The target is a GntR family transcriptional regulator from Actinomycetota.

Target sequence: MLKVKVDRSETLVLHDQVAAELRRAIAEGEALPGERLPPARDLAAVLGVNRNTVLRALRLLRDEGLLEFRRGRGITVAGTRERGAVVARTKELLEFAREQGYRREELVQIIKTIP

Starting nanobody, numbered sequentially along the chain: QVQLVESGGGLVQAGGSLRLSCAASRRIPDDYAMAWFRQAPGKEREFVAKISWSGGSTTYGDSVKGRFTISRDKGKNTVYLQMDSLKPEDTAVYYCAAGFKVLGATRPERYQYWGQGTQVTVSS

Folding the sequences together gives this model.
């Protein structure tokens, strides 16, 4: 029956969709290096999927090097909080430079020349 | 439970400005985002703006980009929406919302907490 096959296919796609959402959030700086993610059960409740779907997505992101599973500390974005703070301020600078007409490569050269 | 209370709505002429505030009853966790949505009569809730609580990253809906500015004051546990160059089309009830920042998309169902709303009316 087509409904059963579609449901099974959509279940397999669901954990990829969750991973894609989280990957985008990390890439866009919504979650910064060293920050803890909400527990899988809380994410699952908001997303309307079962917890195993979220766990599969989180494991994919860990295997990609984007997340770390740490005993007693839960799941964190790879890197340190100090690195996360630097990344956040750097993104602000990149956006300002882009608004002023500087490409990323040009900003890097400016950084190399200032004391 | 987090309670969100909006204020600052009112009647304003086209071209005018308003500043909305949304105070949270408890400290907003660093893993949250705050957002503004609006709903005009007969329409679905429309995403207006969001801000990640810890990092300050912002996103705007296309219809308000360049005219509205979201900001927050972590010390006052408050998020703001500065609305400039208001148009009659901006007339709506404006809602404050909070949810996990990694899921804080432009979709209302991703937000766990909602305020009661504040009316903004822009006369022509």
């Amino acid at each position: 029956m087509l409904k059963v096959k579609v449901d099974r296919s959509e279940t397999l796609v669901l954990h990829d969709q969750v991973a894609a959402e989280l990957r985008r959030a990390i890439a866009e700086g919504e979650a910064l290096p060293g920050e803890r993610l909400p527990p899988a059960r809380d994410l699952a409740a908001v997303l309307g999927v079962n917890r195993n779907t979220v766990l599969r997505a989180l494991r994919l992101l860990r295997d990609e090097g984007l997340l770390e599973f740490r005993r007693g500390r839960g799941i964190t974005v790879a890197g340190t909080r100090e690195r996360g703070a630097v990344v956040a301020r750097t993104k602000e600078l990149l956006e300002f430079a882009r608004e002023q007409g500087y490409r990323r490569e040009e900003l890097v050269q400016i950084i190399k020349t200032i004391p | 439970q987090v309670q969100l209370v909006e204020s600052g709505g009112g009647l304003v002429q086209a071209g005018g400005s308003l500043r909305l505030s949304c105070a949270a009853s408890r400290r907003i966790p660093d893993d949250y985002a705050m957002a503004w949505f609006r709903q005009a009569p007969g329409k679905e809730r429309e995403f207006v703006a969001k801000i990640s609580w810890s990092g300050g990253s912002t996103t705007y809906g296309d219809s308000v980009k360049g005219r509205f500015t979201i900001s927050r004051d972590k010390g006052k546990n408050t998020v703001y929406l500065q609305m400039d160059s208001l148009k009659p089309e901006d007339t709506a009830v404006y809602y404050c919302a909070a949810g996990f920042k990694v899921l804080g998309a432009t979709r209302p169902e991703r937000y766990q907490y909602w305020g009661q709303g504040t009316q903004v009316t822009v006369s022509s």

All structures and binding effects described here are computed, not measured.

## Design 1: S52T/S57P

Predicted engagement of the target by the S52T/S57P variant is essentially unchanged. In the binder's CDR2, S52 hydrogen-bonds to target E30, whereas the branched threonine only brushes it. Serine and proline at 57 both lie at the edge of contact. The lost bond has no evident net cost, and the starting nanobody remains the template, the sequence on which further mutations are made.

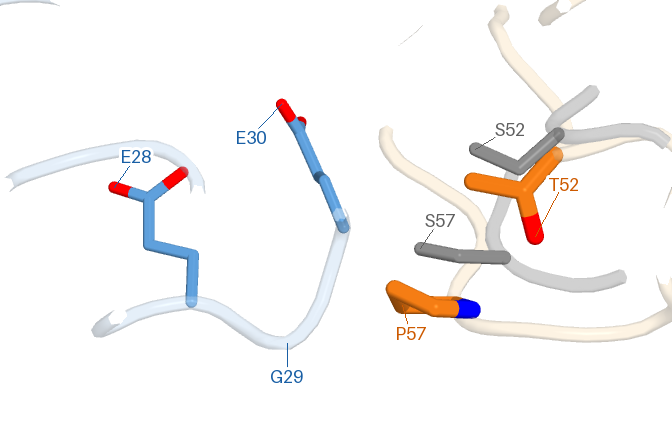
S52T/S57P near target E28, G29 and E30, with old side chains in gray, new ones in orange and target residues in blue. Here and below, any dashes link polar atoms that lie close in one sampled model; some don't hold up in repeat predictions, and the text doesn't count them.

## Design 2: D31K/F100D

Modelled binding with D31K/F100D worsens sharply, and no reliable pose emerges. In the template, D31 of CDR1 grazes target R36 and P38, while F100 of CDR3 rests on P38, D42 and V46. Aspartate at 100 would replace that ring with a negative charge beside target D42, and lysine at 31 would approach R36. Either repulsion could contribute.

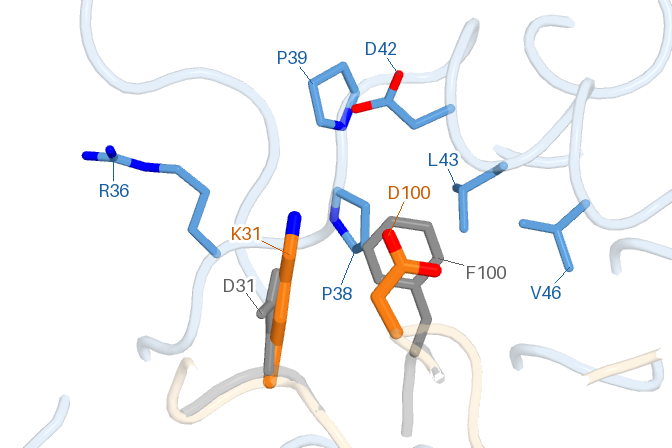
D31K/F100D laid onto the template's pose, near target R36, P38, D42 and V46.

## Design 3: V102F/L103H

The prediction for V102F/L103H is much worse binding, with no dependable placement on the target. These CDR3 positions normally meet nonpolar helical residues: V102 touches target L22, and L103 sits against L43, V46 and L47. Phenylalanine may be too bulky for the first site, and histidine too polar for the second.

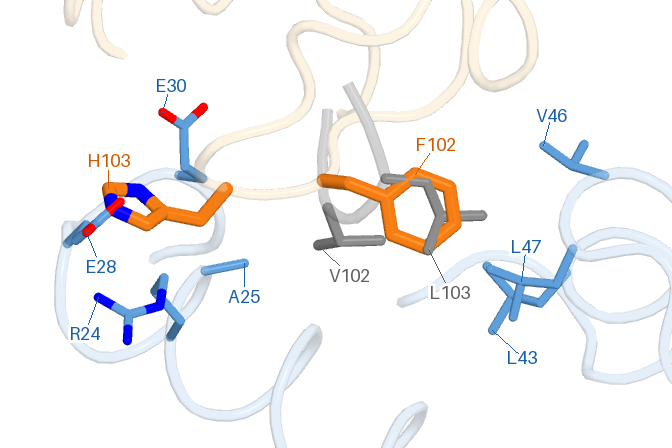
V102F/L103H laid onto the template's pose, near target A25, L43, V46 and L47.

## Design 4: S54N/G55Y

When S54N/G55Y is introduced into the template, predicted binding holds steady. Asparagine gives up the hydrogen bond from binder S54 to target E35. Next to it in CDR2, tyrosine turns a glycine with little contact into a ring lying against target L32, A88 and K91. The gain and loss may cancel, or both may matter little. Neither mutation is kept.

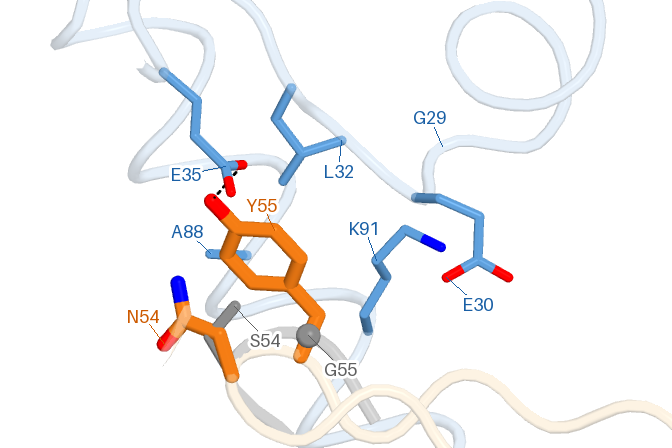
S54N/G55Y near target L32, E35, A88 and K91, with the old binder laid onto the new pose.

## Design 5: S52D/F100Y

With S52D/F100Y in the template, modelled binding is weakened. Aspartate at 52 loses the hydrogen bond to target E30, as might be expected of two acids. Y100 keeps P38 and adds a hydrogen bond to target D42, but no longer packs against V46. That new bond and an added contact between binder V102 and target P38 apparently fail to offset the losses.

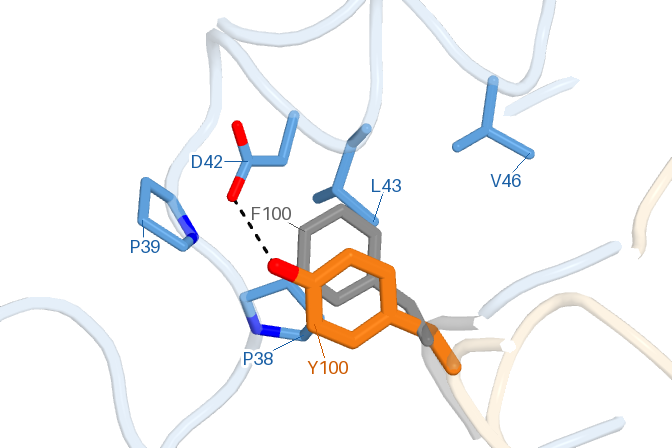
F100Y beside target P38, D42 and V46.

## Design 6: D31T/S52N

When you put D31T/S52N into the binder, predicted affinity rises. T31 packs against target P38, which the aspartate only skimmed, and the amide of N52 preserves the hydrogen bond to E30. Elsewhere, binder V102 gains contact with target E30, and binder R107 forms a salt bridge with E21. Closer packing and one less acid facing an acidic surface plausibly help, though the two mutations cannot be credited separately. This design becomes the template.

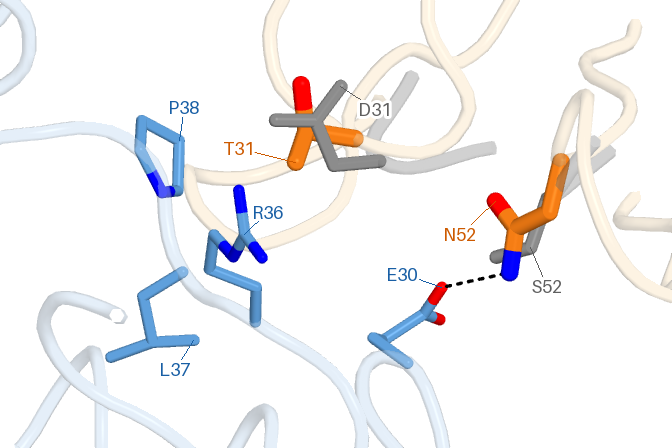
D31T/S52N beside target E30, R36 and P38.

## Design 7: L103I/E109N

Predicted engagement by the L103I/E109N variant wanes. I103 meets the same target residues as leucine, L43, V46 and L47, but neighboring V102 loses its contacts with target A25 and E30. N109 gives up only a marginal contact with V46. Isoleucine branches closer to the backbone and may reposition CDR3, although an effect of E109N is also possible.

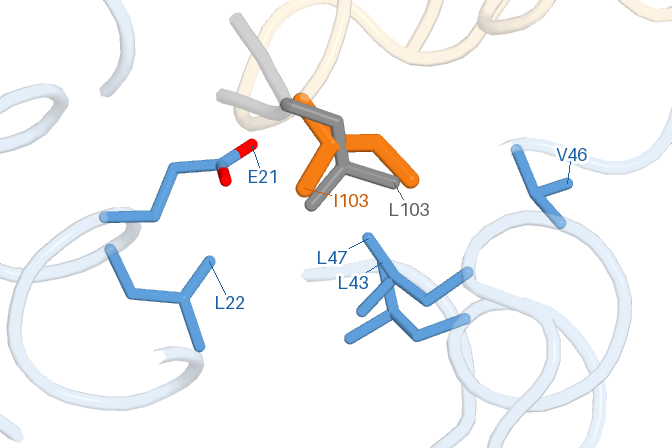
L103I against target L43, V46 and L47.

## Design 8: V102I/Q112I

Computed binding with V102I/Q112I holds. The longer side chain at 102 keeps target L22 and exchanges A25 and E30 for L37. At the end of CDR3, I112 leans on target V46 just as glutamine does. Both sites seem to accept isoleucine without profiting from it, and the template is unchanged.

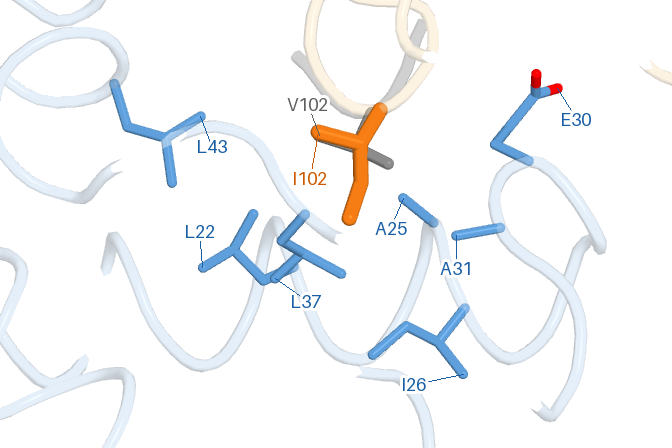
V102I among target L22, A25, E30 and L37.

## Design 9: K50R/L103P

The short version for K50R/L103P is a large predicted loss of binding, with no trustworthy pose. Binder K50 in CDR2 ordinarily forms a salt bridge with target E30, and arginine retains the charge but changes its reach and shape. Proline at 103 removes the side chain that covers target L43, V46 and L47, and it constrains the backbone. Proline is the more obvious suspect, but arginine is not cleared.

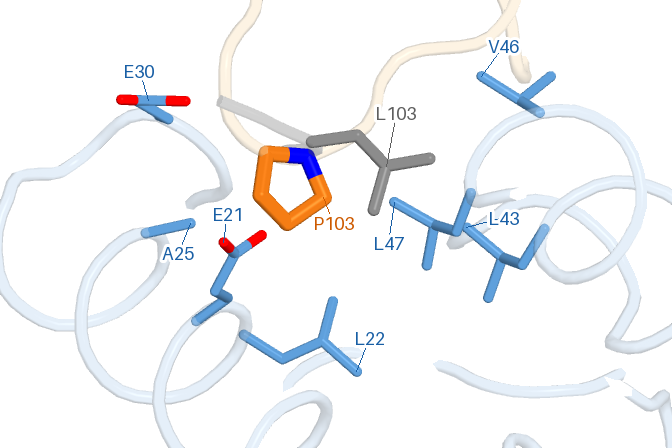
L103P near target L43, V46 and L47.

## Design 10: V102L/R110V

When V102L/R110V is introduced, predicted binding declines steeply, and the complex cannot be modelled with confidence. Valine at 110 cannot make the salt bridge that links this CDR3 arginine to target E21. Leucine at 102 stays hydrophobic but may fit differently against target L22 and A25. Either change could unsettle the loop.

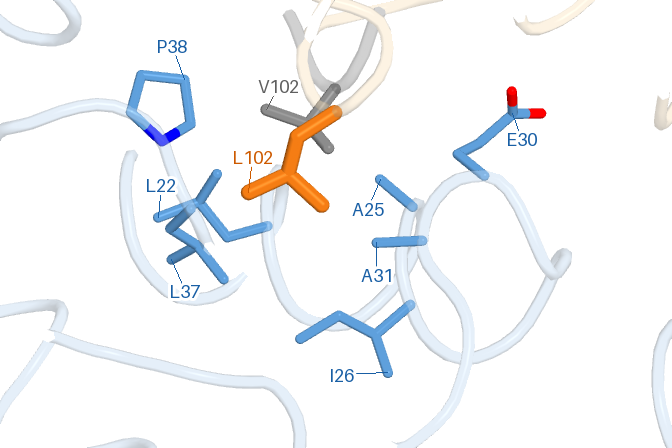
V102L near target L22, A25 and E30.

## Design 11: V102I/R110K

With V102I/R110K in the template, modelled binding is greatly weakened. I102 packs against target L22, A31 and L37, while K110 loses the bridge to E21 and merely grazes V46 and L47. Since V102I is tolerated in design 8, R110K is the likelier cause. Positive charge alone seems insufficient here, perhaps because the bridge needs arginine's reach and broad guanidinium group.

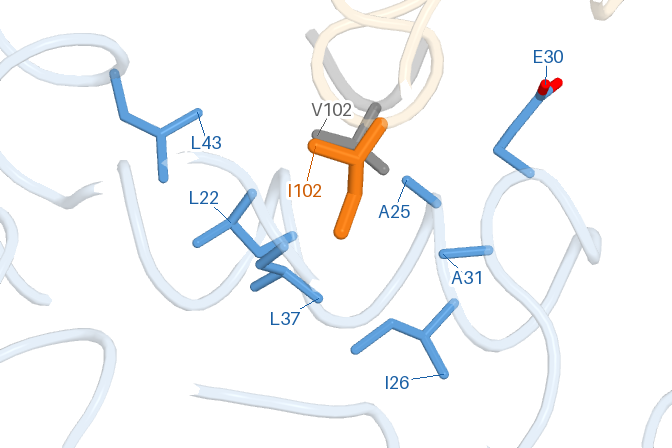
V102I among target L22, A31 and L37.

## Design 12: K50N/Q112L

When you put K50N/Q112L into the binder, predicted affinity falls sharply, leaving no credible pose. The short, neutral asparagine cannot replace the salt bridge from K50 to target E30. Leucine should suit target V46, given that isoleucine is accepted at 112 in design 8. Suspicion therefore falls mainly on the loss of the lysine.

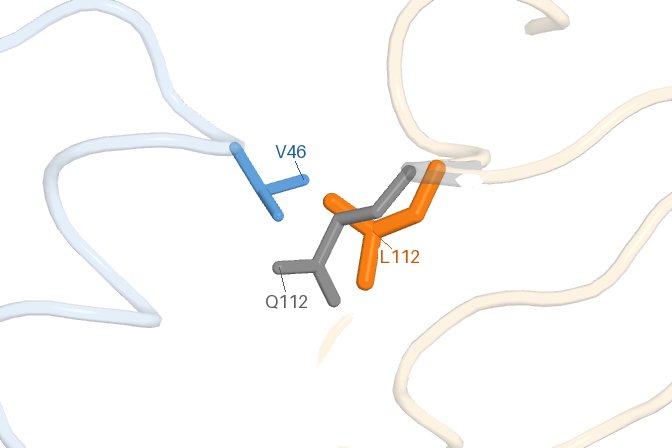
Q112L beside target V46.

## Design 13: T31I/F100N

Predicted engagement by the T31I/F100N variant drops steeply, and its position on the target is uncertain. Both original residues pack against target P38. Isoleucine adds bulk at 31, while asparagine removes the ring that also spans target D42 and V46. As in design 2, a small polar residue at 100 accompanies a large loss, suggesting that the ring matters.

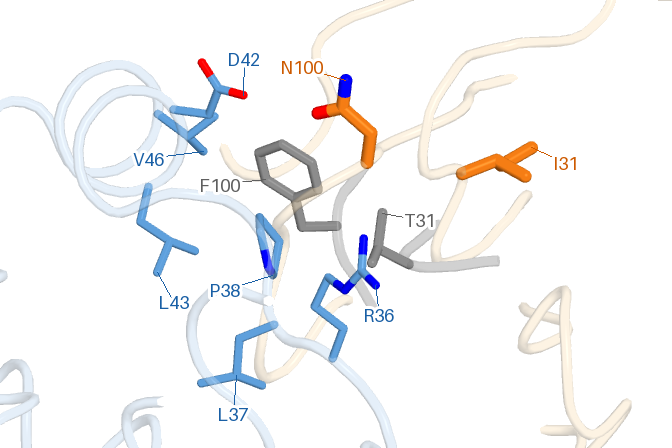
T31I/F100N laid onto the template's pose, near target P38, D42 and V46.

## Design 14: S54D/F100W

Modelled binding with S54D/F100W worsens greatly. W100 keeps target P38 but trades D42 and V46 for L43, and binder V102 moves from target L22 and E30 to A31. The larger ring appears to disturb the seating of CDR3. Aspartate at 54 makes no lasting contact and may be repelled by target E35, which the serine only lightly touches in this template.

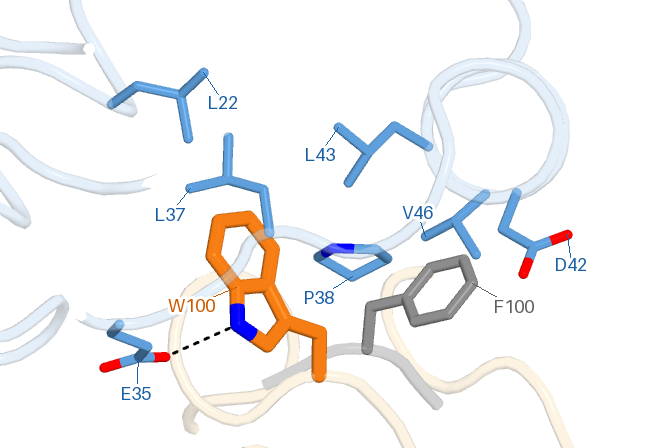
F100W among target P38, D42, L43 and V46.

## Design 15: P29D/S57R

For P29D/S57R, the prediction is better binding. In CDR2, S57 has no persistent contact, whereas R57 packs against target E30, forms a salt bridge with it and hydrogen-bonds to the backbone of E28. Binder V102 loses its own contact with E30. Position 29 in CDR1 makes no stable contact before or after, so the arginine is the likelier source of the gain. Both mutations pass into the new template.

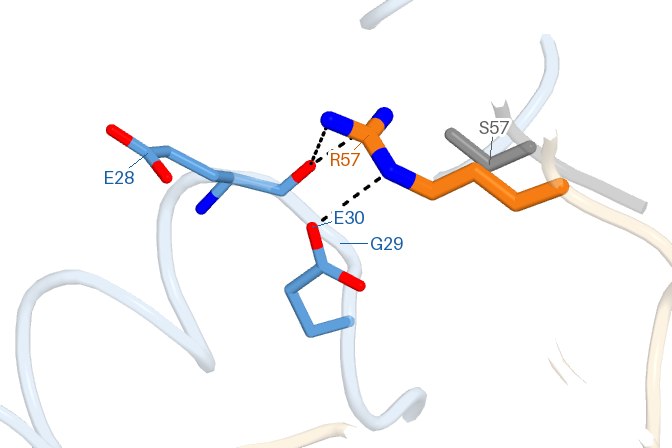
S57R beside target E28, G29 and E30.

## Design 16: R57Y/V102I

When R57Y/V102I is introduced into the template, predicted binding declines. Y57 lies against target E30 and K91 but supplies neither the salt bridge nor the backbone hydrogen bond. I102 keeps target L22 and swaps A25 for I26. Given the earlier tolerance of V102I, the result suggests that packing at 57 does not replace arginine's polar interactions.

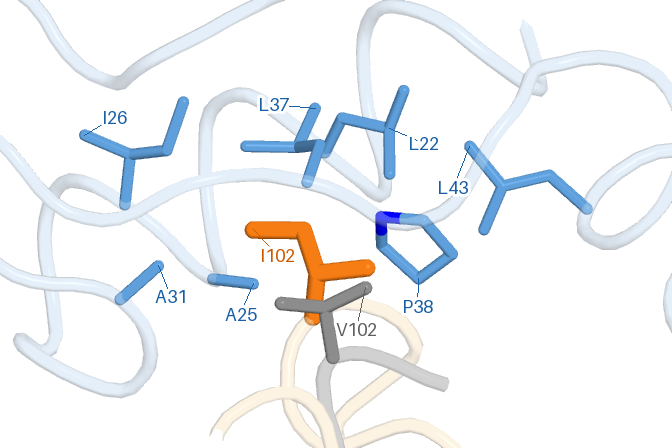
V102I among target L22, A25 and I26.

## Design 17: T31D/R57S

With T31D/R57S, which restores two starting residues, modelled binding is weakened. D31 still packs against target P38, but S57 loses all of arginine's interactions with E28 and E30. The contacts point to position 57, although the returning charge at 31 may also count. D29 is still present and does not preserve the template's advantage.

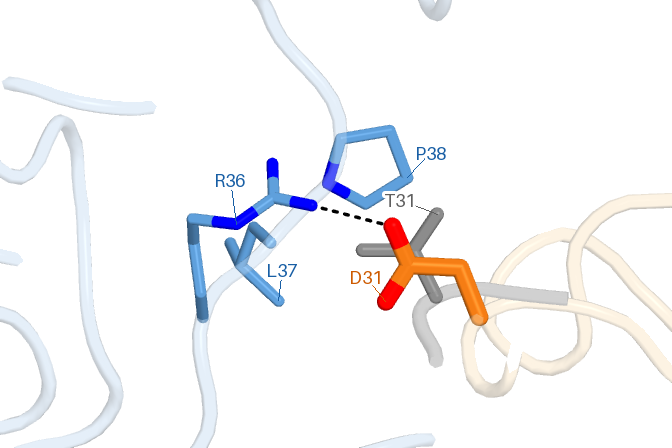
T31D near target R36, L37 and P38.

## Design 18: F100H/R110E

When you put F100H/R110E into the binder, predicted affinity falls a long way. H100 retains target P38 and D42 but loses V46. E110 reverses the charge that paired with target E21 and ends up only brushing K3. The binder shifts on the target, and its R57 stops packing against E30. Repulsion from E21 and poorer nonpolar coverage could both contribute.

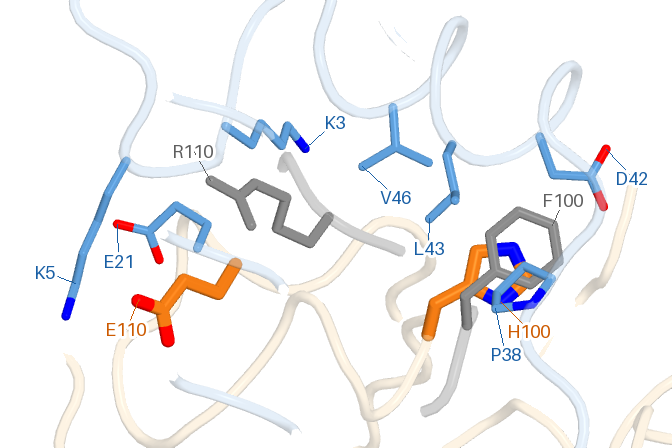
F100H/R110E with target K3, E21, P38, D42 and V46.

## Design 19: S54A/R57K

Predicted engagement by the S54A/R57K variant stays about the same. K57 keeps the salt bridge to target E30 and packs against G29, though the backbone hydrogen bond to E28 disappears. A54 cannot hydrogen-bond to target E35. Both bonds thus seem dispensable, while the positive charge at 57 appears more important. The template is retained.

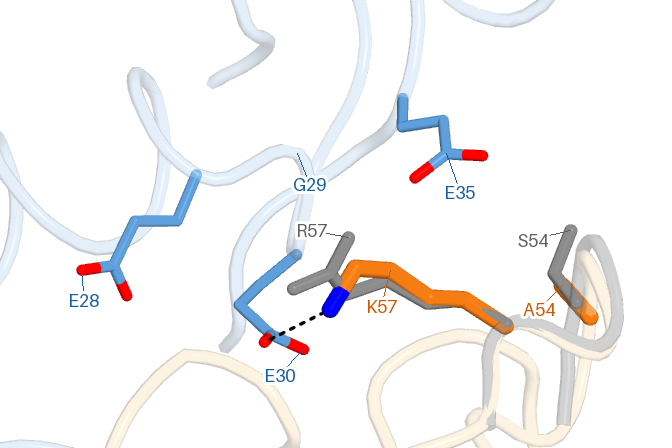
S54A/R57K near target E28, G29, E30 and E35.

## What the target favors

The best design overall is design 15, which carries P29D/D31T/S52N/S57R. It is predicted to bind far better than the starting nanobody, and its interface is modelled with confidence.

Final sequence: QVQLVESGGGLVQAGGSLRLSCAASRRIDDTYAMAWFRQAPGKEREFVAKINWSGGRTTYGDSVKGRFTISRDKGKNTVYLQMDSLKPEDTAVYYCAAGFKVLGATRPERYQYWGQGTQVTVSS

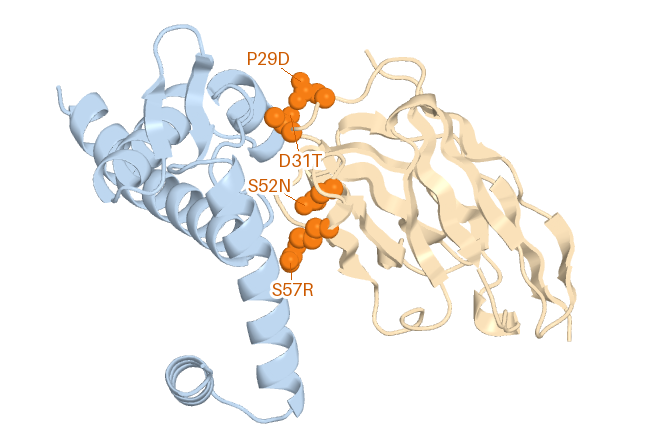
The final complex, with the target in pale blue, the binder in pale orange and side chains that differ from the start as orange spheres.

The predictions favor a hydrophobic CDR3 core surrounded by positive charges, although the paired mutations make each single-position preference an inference. Binder F100 covers target P38, D42 and V46, V102 meets L22 and A25, and L103 lies against L43, V46 and L47. Shape appears to matter as much as hydrophobicity. Phenylalanine is preferred at 100 and leucine at 103, while 102 can accept isoleucine as well as valine.

Around this core, the models favor pairing the target's glutamates with basic residues: binder R110 with E21, K50 and either arginine or lysine at 57 with E30, and K101, which is never varied, with E35. Neutral residues complete the edge, with binder N52 hydrogen-bonding to target E30, T31 resting on P38 and Q112 on V46. Positions 54, 55 and 112 show some latitude.

The predictions argue against replacing binder K50 or R110, even with another basic residue, and against losing the charge at 57. They also disfavor acids next to the target's carboxylates, small polar residues or other rings at 100, and changes that disturb the fit of 102 and 103 against the target's helices.